# Side-chain changes at the interface between a minibinder and an archaeal PIN domain

A site that mixes exposed nonpolar side chains with charged ones poses a chemical problem: a binder has to cover the nonpolar surface while leaving the nearby charges either paired or in water. The site examined here, on a PIN domain-containing protein from Archaea, was of this kind. Variants of a 64-residue minibinder were ranked against it, each made from and compared with the best design so far, termed the working design. All structures and effects on binding came from computation, and none was measured experimentally.

Target sequence, possibly a single domain of the protein: MNVLLDSSFIISCVRARIDFLSQLEEQGFKVQVPREVLQEMKDLKMRDKTSREDRISIDVALEMFERRKVKKMSIGVESVDDFLIKKGNEGYYIATLDAGIKNRIPNKVVIFSSKDRVGIEGQ

Starting binder sequence: NMTRREKKARIRFLKGEVHALRMVYQAVETEGDPGSEDDRAILRTLAAYIRAALREIAELEEEL

The target presented a loop carrying Arg17, Ile18 and Asp19, and a helical surface on which Ile56, Val60 and Met64 lay among the charged Arg52, Glu53, Asp59, Glu63 and Arg67. In the starting model, helix 1 of the binder met the loop through Arg10, Phe13 and Glu17, and the helical surface through Ala20, Leu21, Met23 and Val24. Helix 2 of the binder placed Ile42, Thr45, Leu46 and Tyr49 around target Ile56.

## Helix 2 and the acidic edge of the site

In trial 1, Y49F was not expected to alter affinity for the target. Binder Tyr49 had rested against target Ile56, and phenylalanine kept that contact while also touching target Glu53. The hydroxyl therefore appeared dispensable, but its removal brought no advantage, and the starting sequence remained the working design.

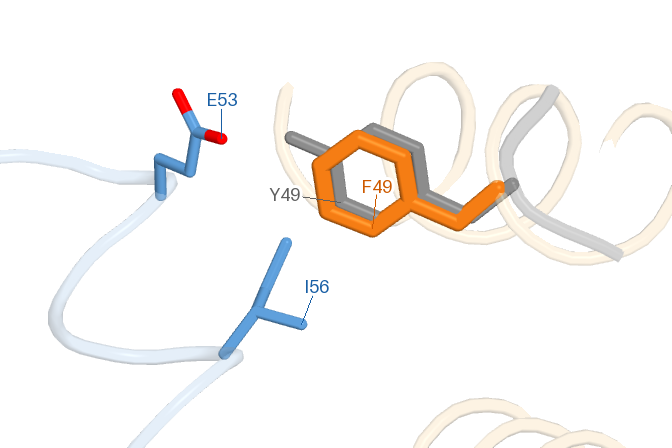
Close-up of Y49F with target Glu53 and Ile56, showing the old side chain in gray, the new one in orange and target residues in blue. Throughout, dashed lines are the polar contacts of just the one model drawn; only those that persist from model to model count as bonds in the text.

Trial 2, A53P, was predicted to underperform the working design by a wide margin. Binder Ala53 had only grazed target Arg17, yet the variant could not be placed reliably on the target. Proline lacks a backbone amide hydrogen, so distortion of helix 2 was a likelier cause than loss of so light a contact. Alanine was retained.

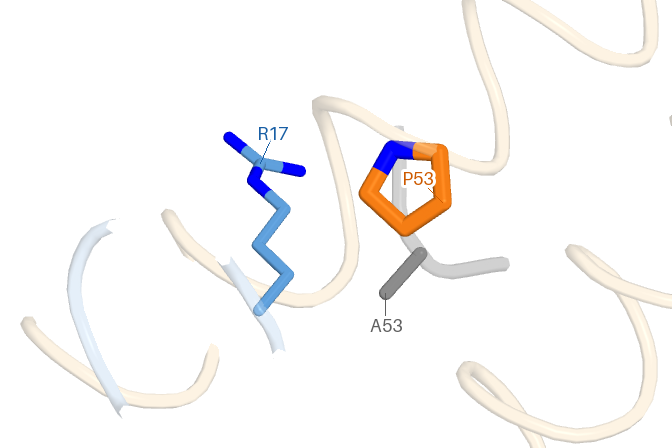
Close-up of A53P with target Arg17.

When the M23R variant was set against the working design in trial 3, its computed binding was far superior. Binder Met23 had lain against target Glu63 without offering a partner for its charge. Arginine preserved the packing and added a salt bridge to the same glutamate, which probably accounted for the gain. The change was carried forward.

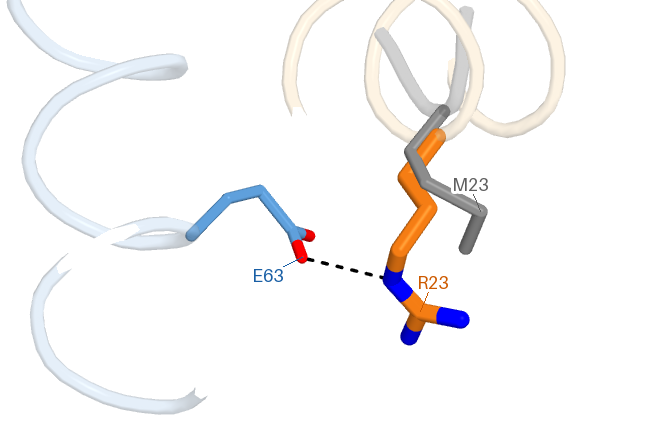
Close-up of M23R with target Glu63.

## The target loop and the binder's C-terminal region

With E17W, in trial 4, predicted binding held steady. Binder Glu17 had formed a salt bridge with target Arg17, whereas tryptophan spread across target Val14, Arg17, Val60 and Met64. The added packing seemed roughly to repay the lost charge pair, and the change was not adopted.

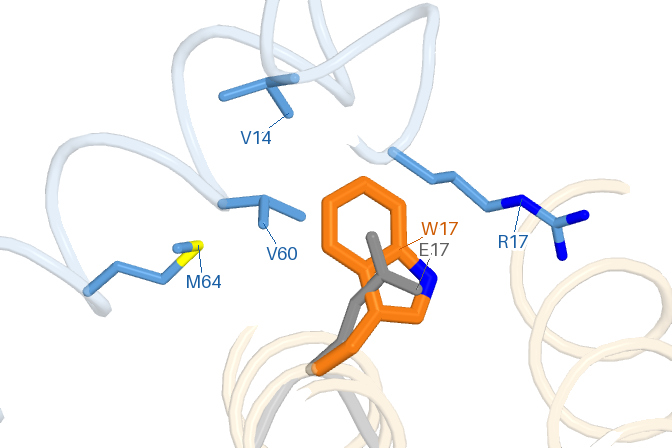
Close-up of E17W with target Val14, Arg17, Val60 and Met64.

The modelled outcome of trial 5, F13I, was a large loss of binding. In the working design, binder Phe13 lay across target Arg17, Ile18 and Asp19, but with isoleucine no dependable bound arrangement emerged. Hydrophobicity alone was apparently insufficient, perhaps because a shorter, branched side chain could not cover the loop as a flat ring did. Phenylalanine stayed.

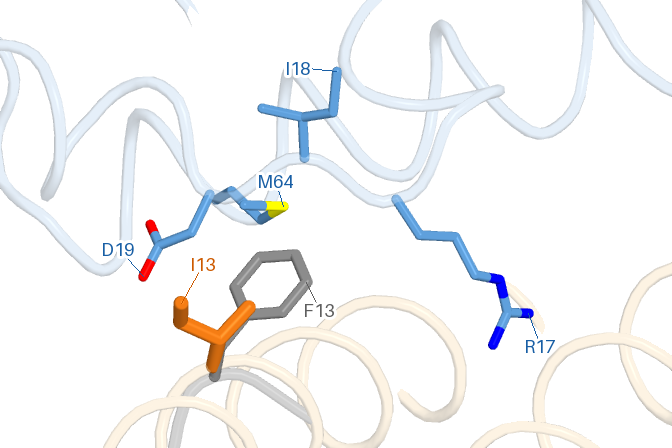
Close-up of F13I, with the variant laid onto the earlier design's pose beside target Arg17, Ile18, Asp19 and Met64.

In trial 6, E63Q left the calculated affinity essentially unaltered. This Glu63 belonged to the binder, near the end of helix 2, and was distinct from the target residue of the same number. Neither it nor the glutamine engaged the target persistently, consistent with the charge mattering little there. The working design was unchanged.

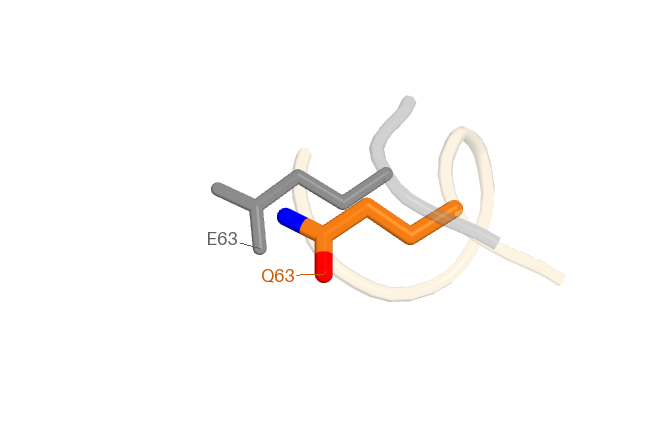
Close-up of E63Q on the binder, with no target residue near enough to be drawn.

Trial 7, F13Y, was predicted to fall far short of the working design. Binder Phe13 had contacted target Arg17, Ile18 and Asp19; tyrosine kept Arg17 and Asp19 but exchanged Ile18 for target Met64, which binder Glu17 now also touched. The added hydroxyl may have shifted the ring or been poorly accommodated against the loop. Together with F13I, this suggested a close fit to phenylalanine itself, which was retained.

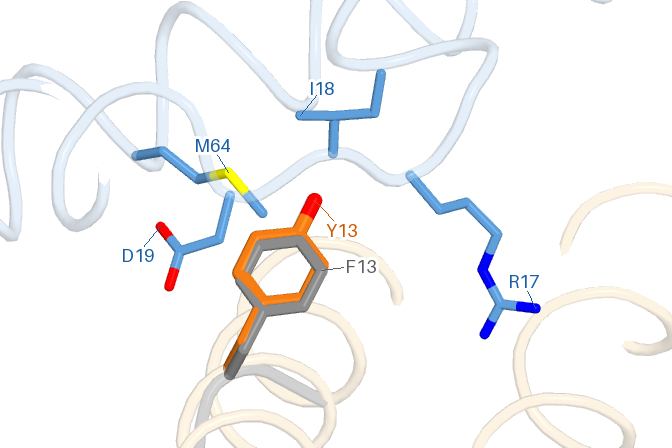
Close-up of F13Y with target Arg17, Ile18, Asp19 and Met64.

Compared with the working design in trial 8, the A53Y variant was far inferior in computed binding. Where binder Ala53 had just reached target Arg17, tyrosine left the binder without a well-defined position. Tyrosine does not disrupt a helix as proline does, so crowding was the more plausible cause here. Both results fitted a preference for a small, helix-forming residue, and alanine was kept.

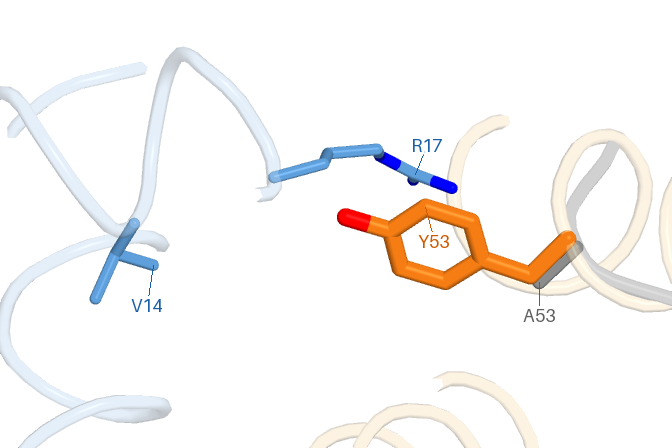
Close-up of A53Y, with the variant laid onto the earlier design's pose beside target Val14 and Arg17.

## Helix 2 opposite target Arg52 and Ile56

With D38N, in trial 9, predicted binding deteriorated. Binder Asp38 had made no lasting contact with the target, and asparagine only brushed target Arg52 and Arg55, so direct contacts did not explain the loss. Removing the negative charge may have weakened a longer-range attraction to those arginines. The change was set aside.

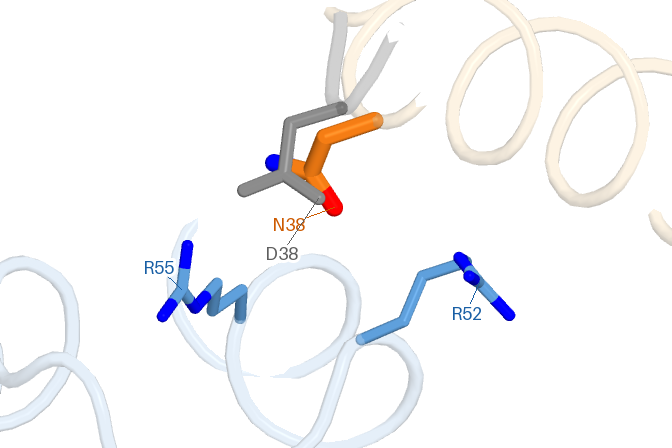
Close-up of D38N with target Arg52 and Arg55.

The computed outcome of trial 10, A41W, was a large loss of binding. Binder Ala41 had scarcely met target Arg52; tryptophan packed against it, and binder Asp38 gained a salt bridge to the same arginine. However, binder Leu46 lost contact with target Ile56. The bulky ring may have displaced helix 2, sacrificing nonpolar packing worth more than the new interactions. Ala41 was retained.

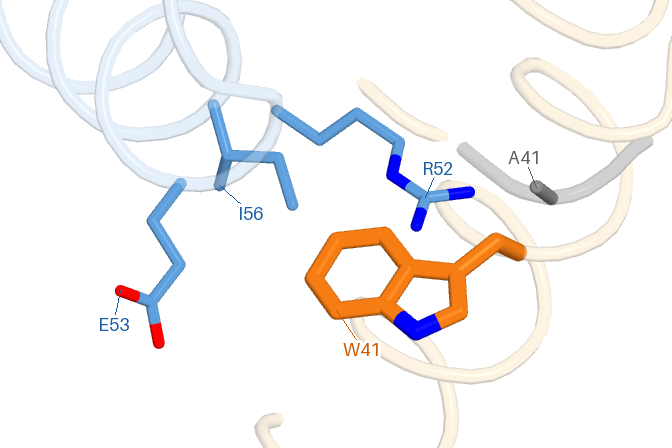
Close-up of A41W with target Arg52, Glu53 and Ile56.

In trial 11, Y49W was expected to make no real difference to affinity. In the working design at this stage, binder Tyr49 packed against target Ile56 and hydrogen-bonded to target Glu53. Tryptophan gave up that bond and lay against target Arg17, Glu53 and Ile56. Every aromatic residue tried here maintained the Ile56 contact, which may explain their similar standing. Tyrosine remained.

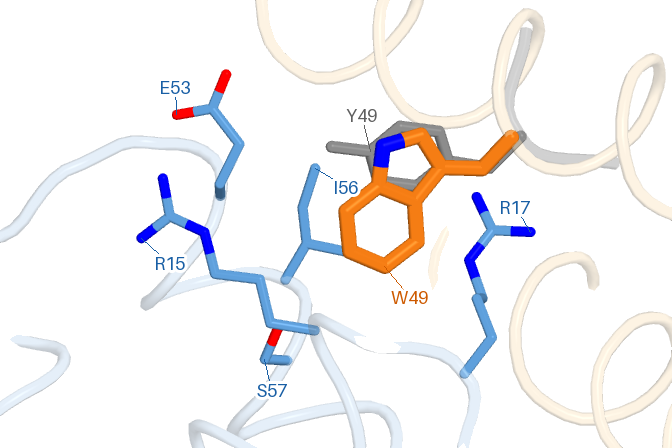
Close-up of Y49W with target Arg15, Arg17, Glu53, Ile56 and Ser57.

## The middle of the interface and its rim

Trial 12, E17Y, was predicted to outperform the working design. The salt bridge from binder Glu17 to target Arg17 gave way to a hydrogen bond with that arginine, while the tyrosine ring packed against target Arg17 and Val60. Glutamate had supplied a polar interaction and tryptophan had supplied packing, so the advantage of tyrosine probably lay in providing both. E17Y joined M23R in the working design.

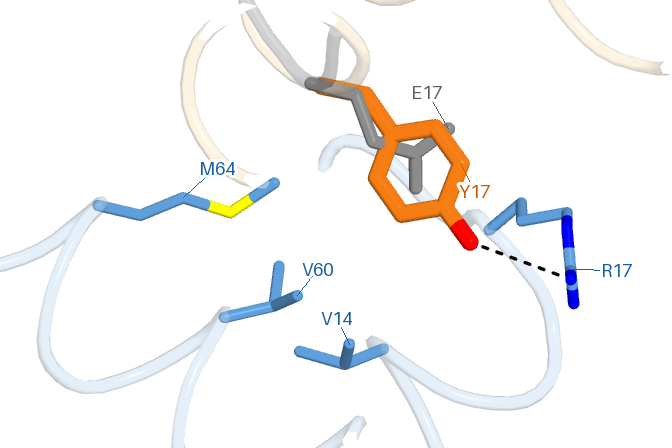
Close-up of E17Y with target Val14, Arg17, Val60 and Met64.

Set against this new working design in trial 13, the V28W variant was indistinguishable in modelled binding. Binder Val28 had had no regular partner on the target, whereas tryptophan formed a hydrogen bond to target Asp59. A bond at the rim competes with water and may have offered little net benefit. The change was not carried forward.

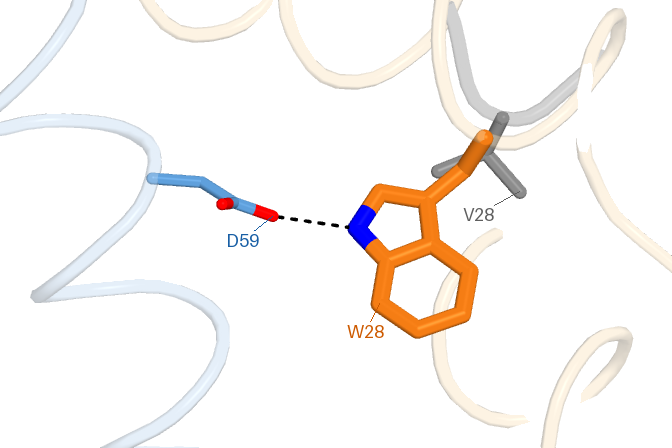
Close-up of V28W with target Asp59.

With V24A, in trial 14, predicted binding deteriorated sharply. Binder Val24 had sat against target Asp59 and Val60, but alanine made only glancing contact with Asp59. Binder Ile42 also lost its contact with target Ile56, and a hydrogen bond gained between binder Tyr49 and target Glu53 did not compensate. The bulk of valine appeared to support packing beyond its immediate neighbours, and it was retained.

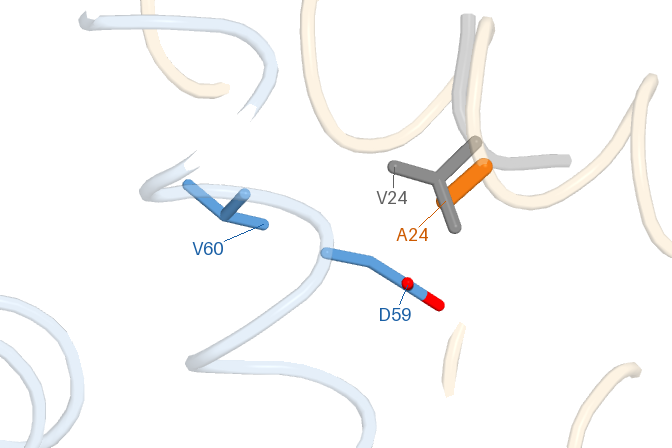
Close-up of V24A with target Asp59 and Val60.

The predicted outcome of trial 15, L46P, was a severe loss of binding. Proline still touched target Ile56, as binder Leu46 had, but contacts disappeared between binder His19 and target Arg67, binder Val24 and target Val60, and binder Ile42 and target Ile56. Binder Tyr49 meanwhile gained packing and a hydrogen bond with target Glu53. Such scattered effects suggested that proline had deformed helix 2 and altered the seating of both helices. Leucine was kept.

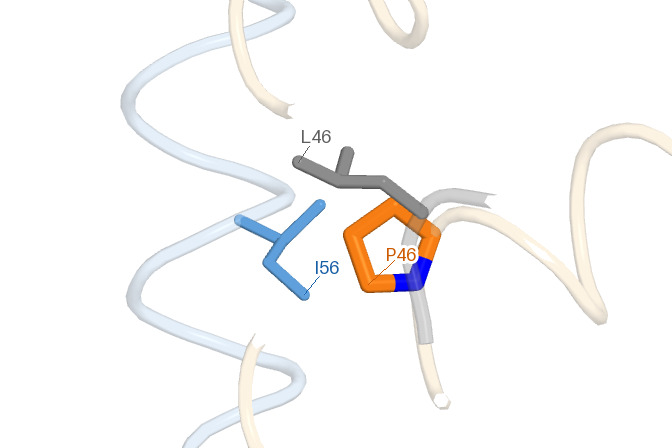
Close-up of L46P with target Ile56.

In trial 16, A20I was calculated to leave affinity about the same. Binder Ala20 had lightly touched target Val60, Glu63 and Met64; isoleucine packed against all of these and target Arg67. The neighbouring binder Leu21, however, lost contact with target Val60, so one side chain seemed to have gained at the expense of another. The working design kept alanine.

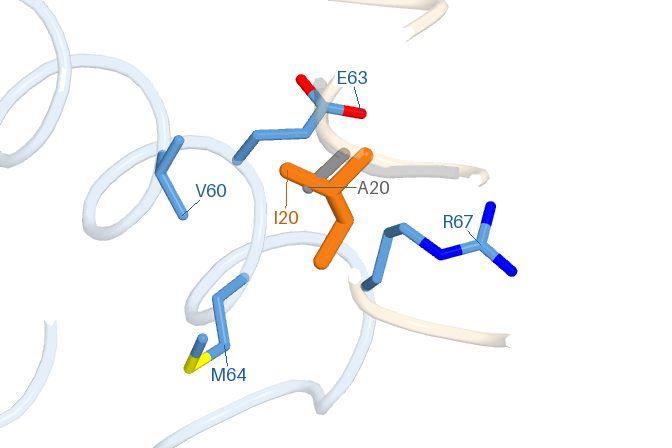
Close-up of A20I with target Val60, Glu63, Met64 and Arg67.

Trial 17, V24N, was predicted to underperform the working design substantially. Asparagine maintained the contact of binder Val24 with target Asp59 and added a hydrogen bond to it, but no longer packed against target Val60. Binder Ile42 again parted from target Ile56. Because V24A had lost the same nonpolar contacts, these were the likely common cause, and a polar bond seemed no substitute. The change was rejected.

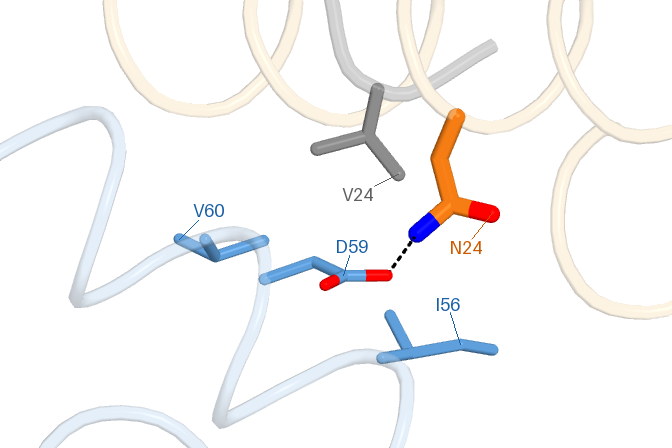
Close-up of V24N with target Ile56, Asp59 and Val60.

When the A20K variant was compared with the working design in trial 18, its computed binding was far inferior. Binder Ala20 had sat just within reach of target Val60, Glu63 and Met64, and lysine yielded no trustworthy model from which to read new contacts. Since isoleucine had been tolerated, added bulk alone was an unlikely explanation. A long, charged side chain may have been costly to bury beside the nonpolar residues, despite the nearby glutamate. Alanine was retained.

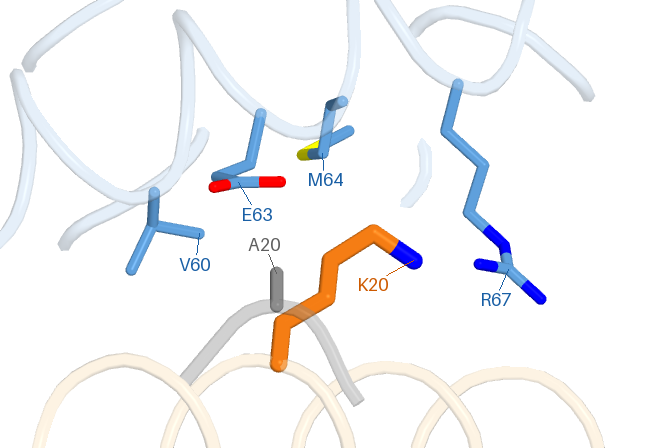
Close-up of A20K with target Val60, Glu63, Met64 and Arg67.

## The interface as a whole

The best design overall was E17Y+M23R. Its predicted binding was far better than that of the starting design, and its interface was modelled with confidence.

Final binder sequence: NMTRREKKARIRFLKGYVHALRRVYQAVETEGDPGSEDDRAILRTLAAYIRAALREIAELEEEL

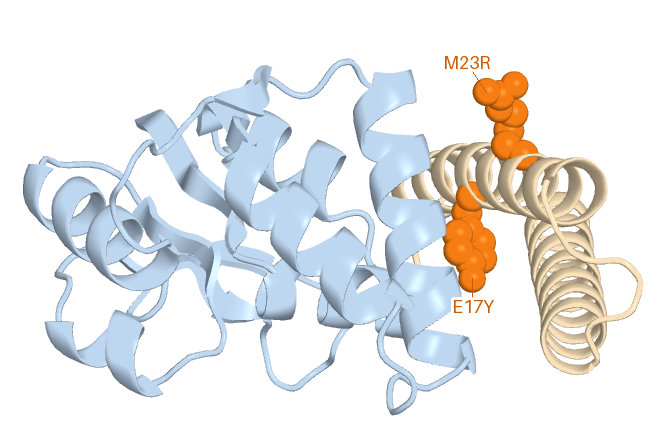
The whole final complex, with the target in pale blue, the binder in pale orange and the side chains changed by E17Y+M23R as orange spheres.

At the target loop, the predictions favored phenylalanine at binder position 13 and, at position 17, a tyrosine able both to pack and to hydrogen-bond with target Arg17. Binder Arg10 bonded to the backbone of that arginine but was not varied. Along the target's helical surface, they favored arginine at binder position 23 to pair with target Glu63, valine at 24 to cover target Val60, and leucine at 46 against target Ile56. Binder His19, Leu21, Ile42 and Thr45 added packing, although no alternatives were tried. Binder position 49 accepted phenylalanine, tyrosine or tryptophan, position 20 accepted alanine or isoleucine, and position 38 fared better with aspartate than with asparagine.

The predictions disfavored proline within helix 2, large aromatic rings in place of binder Ala41 or Ala53, lysine at position 20, isoleucine or tyrosine at 13, and a smaller or polar residue at 24. An added contact was not sufficient in itself. The changes predicted to help were those that combined packing with a polar bond to a charged target residue, while leaving target Ile56 and Val60 covered.